Mutating a nanobody against the FAD assembly factor SdhE

A glycine just past the end of a helix, with no side chain to cover its backbone, was the most distinctive residue at this site on SdhE, an FAD assembly factor from Alphaproteobacteria. The binder was a 113-residue nanobody. Every complex described here was modelled, and every outcome is a prediction drawn from those models rather than a measurement.

Target sequence: MNQSLGLTEYYQRFISLHCKLVHNHEFKMDDFRKRLLYKASHRGMKEADRLIGDFALARIGTLSESQLTSFDLLLDESDNDLLKWIMEREEIPGWVDSNLITEIINFNNEQ

Starting nanobody: QVQLQESGGGLVQPGGSLRLSCAASGTTVSSSAMGWYRQAPGKERELVASIQNNGFIIYAESVEGRFTISRDNVKNTLYLQMNSLKPEDTAMYYCRDIATNSWGQGTQVTVSS

Predicted starting complex, target first:
Amino acid sequence: MNQSLGLTEYYQRFISLHCKLVHNHEFKMDDFRKRLLYKASHRGMKEADRLIGDFALARIGTLSESQLTSFDLLLDESDNDLLKWIMEREEIPGWVDSNLITEIINFNNEQ
Amino acid sequence: QVQLQESGGGLVQPGGSLRLSCAASGTTVSSSAMGWYRQAPGKERELVASIQNNGFIIYAESVEGRFTISRDNVKNTLYLQMNSLKPEDTAMYYCRDIATNSWGQGTQVTVSS
């Protein structure tokens, strides 16, 4: 529903998700990585499935906990927005984790 | 150029075992994300198992507990040990270097009594 996030709203969502990661003793990091891989690979648009899903297949096991939280939030965005950012067709919003999106862009250019 | 060559497929009875091999050149299996995929007749190609450079492993639910992905860095070879095979495992099995989107030619596995 919310198609644009302010920095305060983004920060609140980031902290909520990250706290679930670090404070839930029944939360299994490998299960979280598997869930994000599924989410990245089942987008609906063929191009998004490939670009984002392949990045996740290559990197989901090596992303830090902070990067996983950022990835989870990024995956809530529409396929059209993600593709425009990854293909560098539009300016990337300031709330987007710049290091993470750069890794996705670089992976995509090198594939 | 990345080249991937699968071997080890064949005909096996239900409950049997096979080990698939994927010999790689032009890439290093320990430094890349590698995967096994399969395609049964009339179905889309699906991920069976993958292993990332740091050793993180993903299995499809249908094979977890029965299949084991591994690699031999000296031989630069990816393996898929398949145990307790079922007729629904019948498919062409493919090796993939995910980072380069490179595929092998495939090896047929047929599980039939």

Numbering runs sequentially along each chain, without an antibody scheme. The glycine was target G61, and in the starting model the binder's CDR2 gathered around it. Binder Q52 hydrogen-bonded to the backbone of target A56, L57 and G61, and binder N54 to that of G61. Binder F56 and I58 rested against the target helix carrying D30, R33, K34 and L37. From CDR1, A33 met target A58, while CDR3 reached target D54, L57 and Q111. Each variant was made from, and compared with, the best design so far, which I call the parent.

The N53R variant, changed in CDR2, was seemingly a weaker binder when modelled with the target. Binder N53 had only grazed target T62, and with arginine there the nanobody could not be placed reliably. So faint a contact explains little, though a long, charged side chain may have disturbed the hydrogen-bonding neighbours Q52 and N54. The starting design remained the parent.

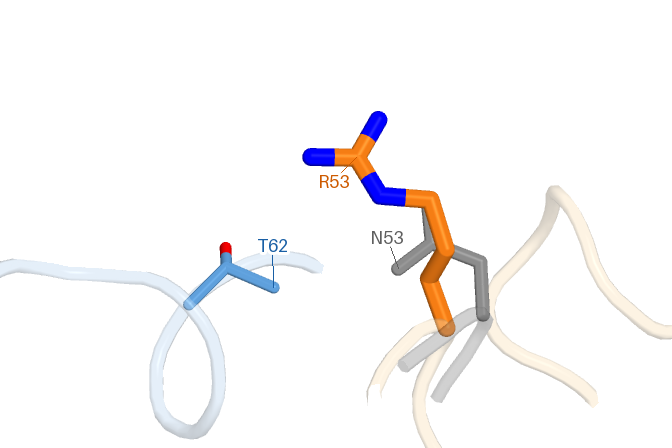
Binder mutation N53R, with the old side chain in gray, the new one in orange and target T62 in blue. The close-ups each come from a single predicted structure, whose polar contacts are dashed; a bond that most other predictions lack is treated as absent in the text.

With I98N, in CDR3, predicted binding deteriorated sharply, and the mutation was dropped. The isoleucine had lain against target L57 while its backbone hydrogen-bonded to target Q111. The variant gave no trustworthy arrangement of the complex. Asparagine has the same backbone groups, so the likelier problem was putting a polar amide where a leucine needed a hydrophobic partner.

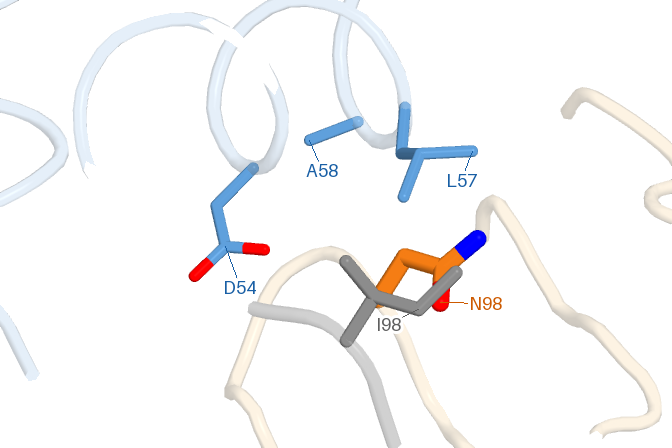
I98N, shown with target D54, L57 and A58.

According to the model, T100R in CDR3 likely had no effect on binding. The threonine had brushed target Q111, whereas the arginine found no consistent partner. Contacts appeared elsewhere, between binder L47 and target L57 and between binder A99 and target F107, but they brought no net benefit, and the parent stayed.

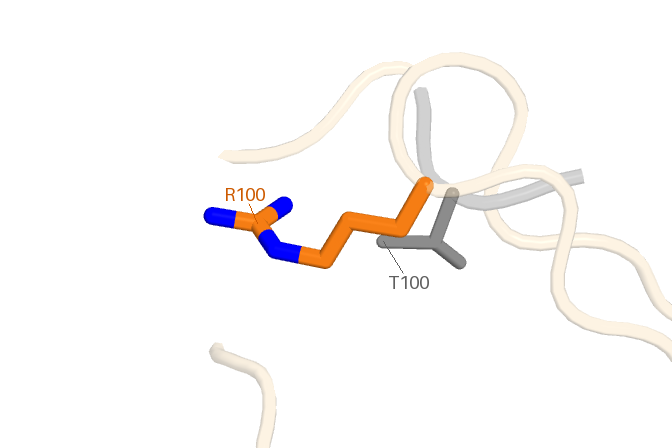
T100R, with no target residue near enough to draw.

T100S, at the same position, seemed no different from the parent as a modelled binder. Serine kept the hydroxyl and the glancing contact with target Q111, which suggests that threonine's extra methyl group had been contributing little. This mutation was not carried forward either.

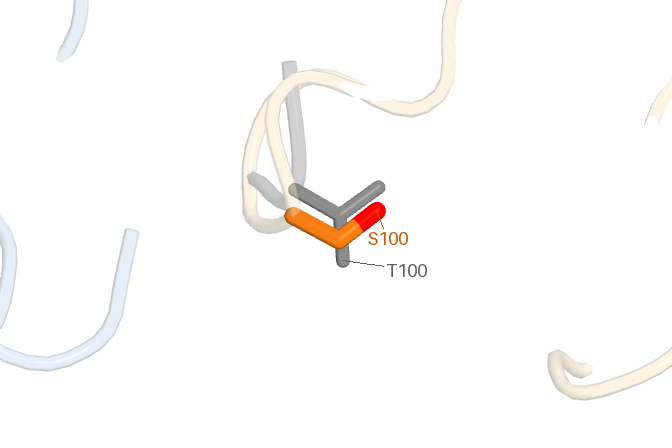
T100S, with the target too distant to appear.

A33L, in CDR1, made computed binding fall far below the parent's and was discarded. Binder A33 had sat against target A58, and two alanines in contact imply a close approach of the backbones. The leucine variant had no dependable binding position, plausibly because the larger side chain held the surfaces apart.

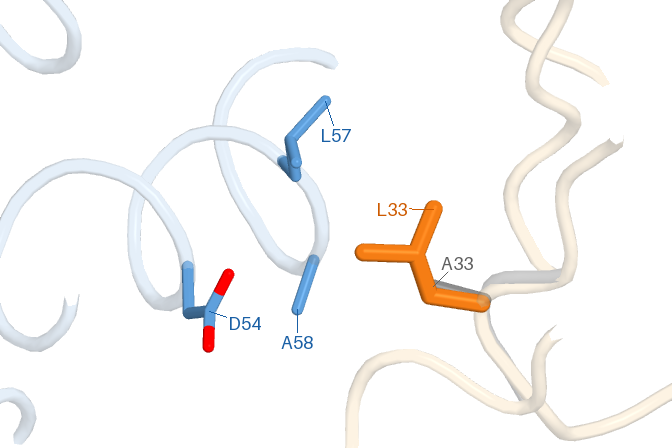
A33L laid onto the parent's pose, with target D54, L57 and A58.

The model indicated that F56H, in CDR2, likely diminished binding a great deal. The phenylalanine had nestled among target D30, R33, I60 and G61, and no convincing complex emerged with histidine. Histidine is aromatic too, but smaller and more polar, and probably a poor match for I60 and the aliphatic stretch of R33. F56 was retained.

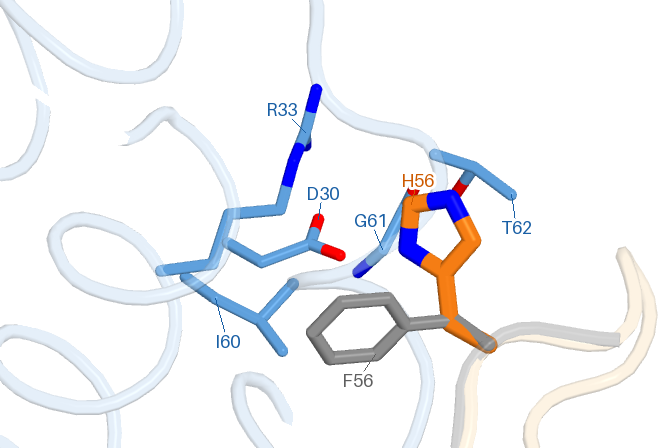
F56H superimposed on the parent's pose, among target D30, R33, I60, G61 and T62.

Back in CDR1, A33I looked like a much weaker binder in the model and was set aside. Where alanine had fitted against target A58, isoleucine left the docking uncertain. Leucine and isoleucine branch at different carbons yet fared alike, which points to a simple lack of room.

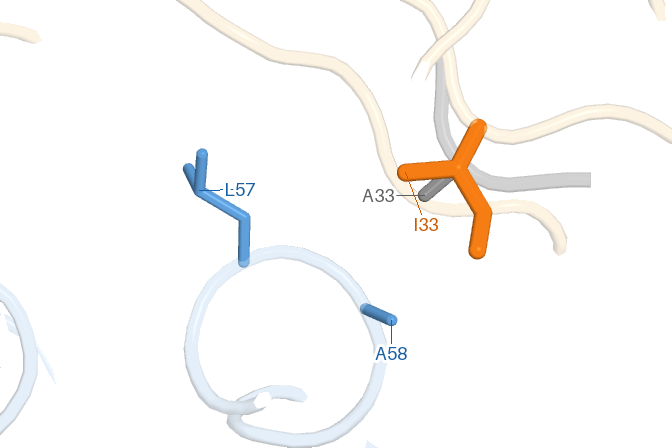
A33I beside target L57 and A58.

With F56N, predicted binding worsened severely, so the parent stood. The phenyl ring's broad contact, spanning target D30 and R33 on one side and I60 and G61 on the other, gave way to an unresolved interface. A short amide presumably could not cover that surface, even with charged target residues nearby as possible hydrogen-bond partners.

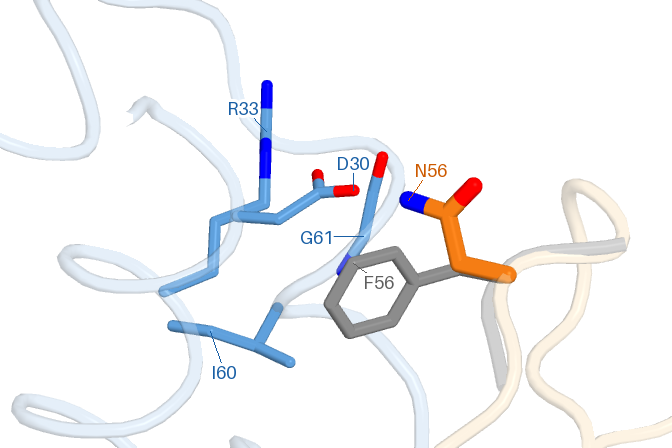
F56N overlaid on the parent's pose, with target D30, R33, I60 and G61.

Going by the model, I58V in CDR2 likely enhanced binding, and this variant became the parent. Isoleucine had touched both target K34 and L37, while valine, one carbon smaller, kept only the hydrophobic contact with L37. Losing a contact does not explain a gain, although the trimmed side chain may have let the loop settle differently against the helix.

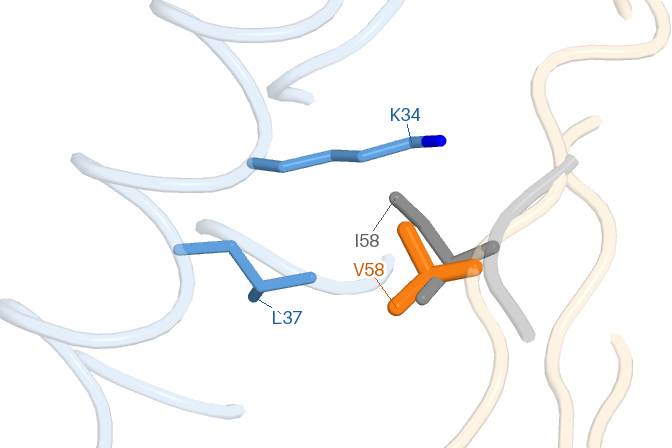
I58V next to target K34 and L37.

The S32N variant, changed in CDR1, was seemingly no different in predicted binding from this new parent and was not kept. Neither serine nor asparagine held a lasting contact with the target. Although it adjoined the sensitive binder A33, this side chain apparently lay outside the interface.

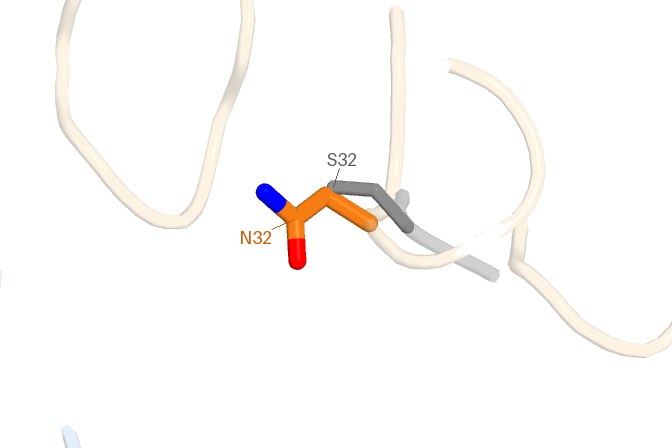
S32N, with no target residue within drawing distance.

F56L caused a steep decline in computed binding and was rejected. In the current parent, binder F56 contacted target K34 as well as D30, R33, I60 and G61, but with leucine the model could not settle on a complex. Since leucine is thoroughly nonpolar, hydrophobicity alone seemed insufficient. Taken with histidine and asparagine, it suggested a need for a large, flat, nonpolar ring.

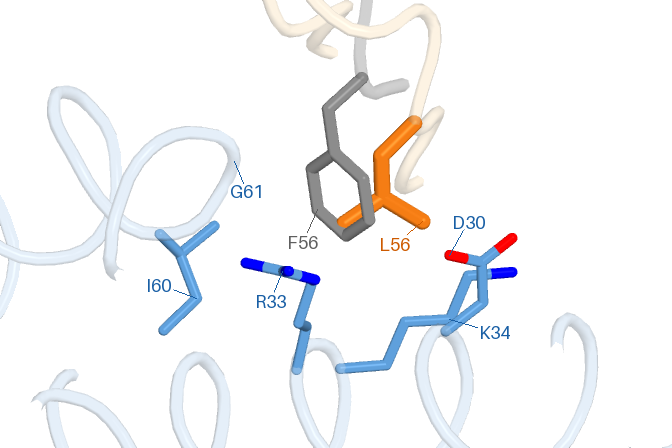
F56L among target D30, R33, K34, I60 and G61.

From the model's account, Q52L in CDR2 likely weakened binding drastically, and glutamine stayed. It had lain along target L57, A58, R59 and I60 while hydrogen-bonding to the backbone of A56, L57 and G61. The leucine variant had no credible placement. Carbonyls at the end of a helix lack their usual helical partners, and an amide can satisfy them. Leucine, though similar in size, would probably have buried them unpaired.

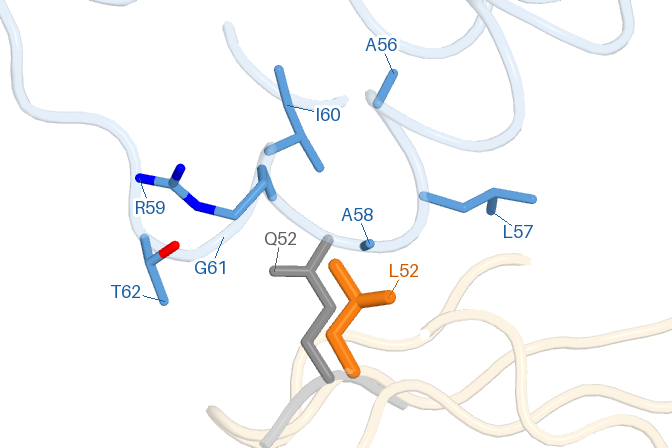
Q52L alongside the target stretch from A56 to T62.

The A99N variant, changed in CDR3, appeared to be a stronger binder in the modelled complex and became the parent, with I58V retained. Alanine had made only fleeting contact with target F107, E110 and Q111. Asparagine kept those light touches and also skimmed target A58. A somewhat longer, polar side chain may suit this edge of the site, but such slight contacts do not establish why.

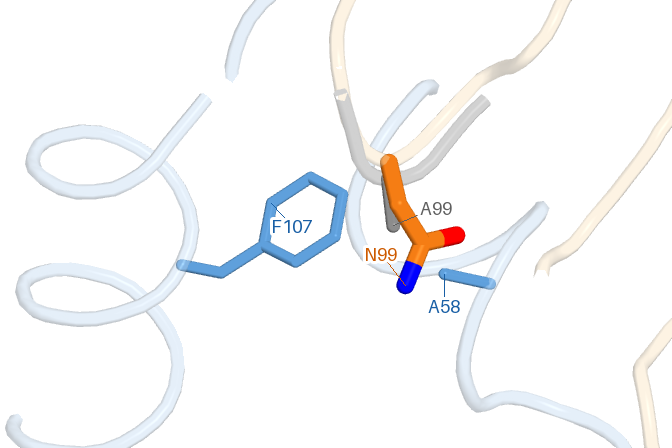
A99N with target A58 and F107.

When T100R was tried again, now beside N99, predicted binding held steady. This time the arginine grazed target Q111 just as the threonine had. The added positive charge found no salt bridge in either background, and T100 stayed in the parent.

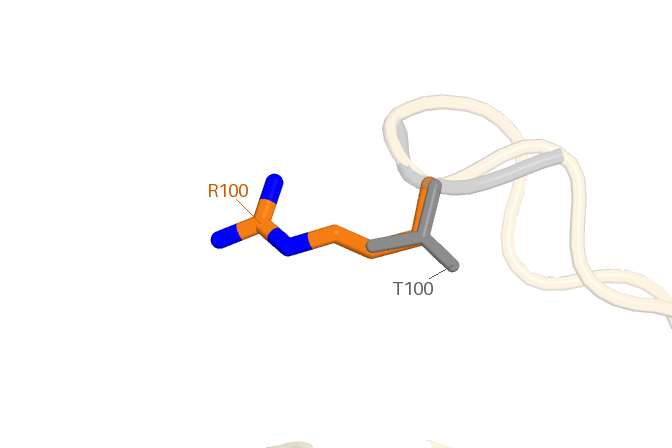
T100R in the N99 background, with no target residue close enough to show.

By the model's estimate, R96S in CDR3 likely reduced binding by a wide margin. Binder R96 had formed a salt bridge with target D54, and without it the nanobody's position became doubtful. Serine has neither the charge nor the reach to replace that pairing, which is the most plausible cause of the loss. The arginine was kept.

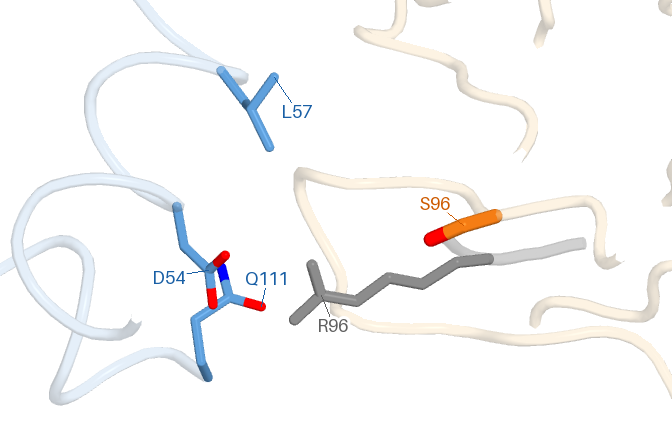
R96S with target D54, L57 and Q111.

The V58Y variant, changed in CDR2, was seemingly a stronger binder when modelled and took over as parent. Valine had reached only target L37, whereas tyrosine lay against both K34 and L37. Meanwhile binder F56 gave up its contacts with target D30 and K34. An aromatic ring can cover a leucine and the hydrocarbon stem of a lysine together, which may have outweighed that loss. Size alone was no guide, since shrinking this side chain had also helped earlier.

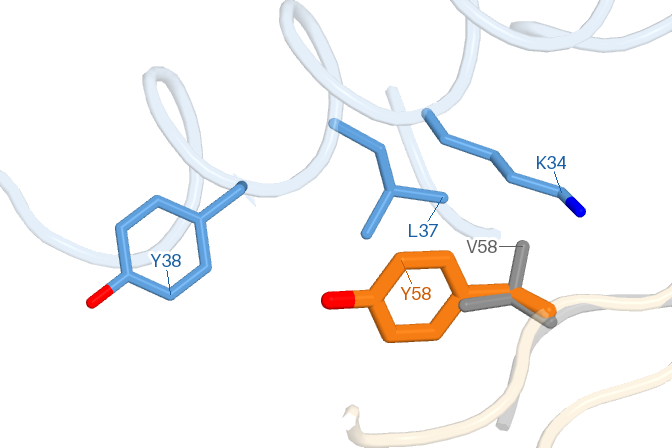
V58Y with target K34, L37 and Y38.

The best design overall therefore carried I58Y, reached by way of valine, and A99N. Its predicted binding was far better than the starting nanobody's, although the modelled interface was only moderately certain. That model also showed a salt bridge from framework E64 of the binder to target K34, and binder I98 touching target D54. Neither contact could be assigned to a particular mutation.

Final nanobody: QVQLQESGGGLVQPGGSLRLSCAASGTTVSSSAMGWYRQAPGKERELVASIQNNGFIYYAESVEGRFTISRDNVKNTLYLQMNSLKPEDTAMYYCRDINTNSWGQGTQVTVSS

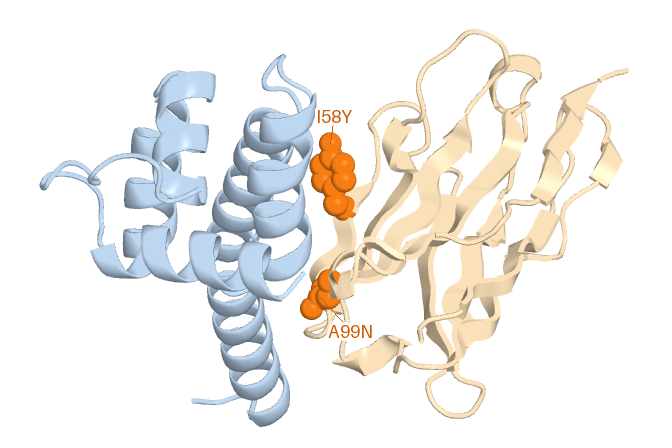
The whole final complex, with the target in pale blue, the binder in pale orange and the side chains changed by I58Y and A99N as orange spheres.

For a binder to this face of SdhE, the predictions favored a glutamine at binder position 52 to hydrogen-bond with the backbone leading into target G61, and a phenylalanine at 56 to lie against target R33, I60 and G61. In CDR3 they favored an arginine at 96 opposite target D54 and a hydrophobic isoleucine at 98 against target L57. Binder position 33 did best as a small alanine facing target A58. Binder N54 also hydrogen-bonded to target G61, but it was never varied, so its importance went untested.

The predicted gains came from around that core, with tyrosine at binder position 58 across target K34 and L37 and asparagine at 99, while the substitutions tried at 32 and 100 made no appreciable difference. The models argued against bulk at 33, arginine at 53, a smaller or more polar side chain at 56, a polar amide at 98, and giving up either the hydrogen bonds at 52 or the salt bridge at 96.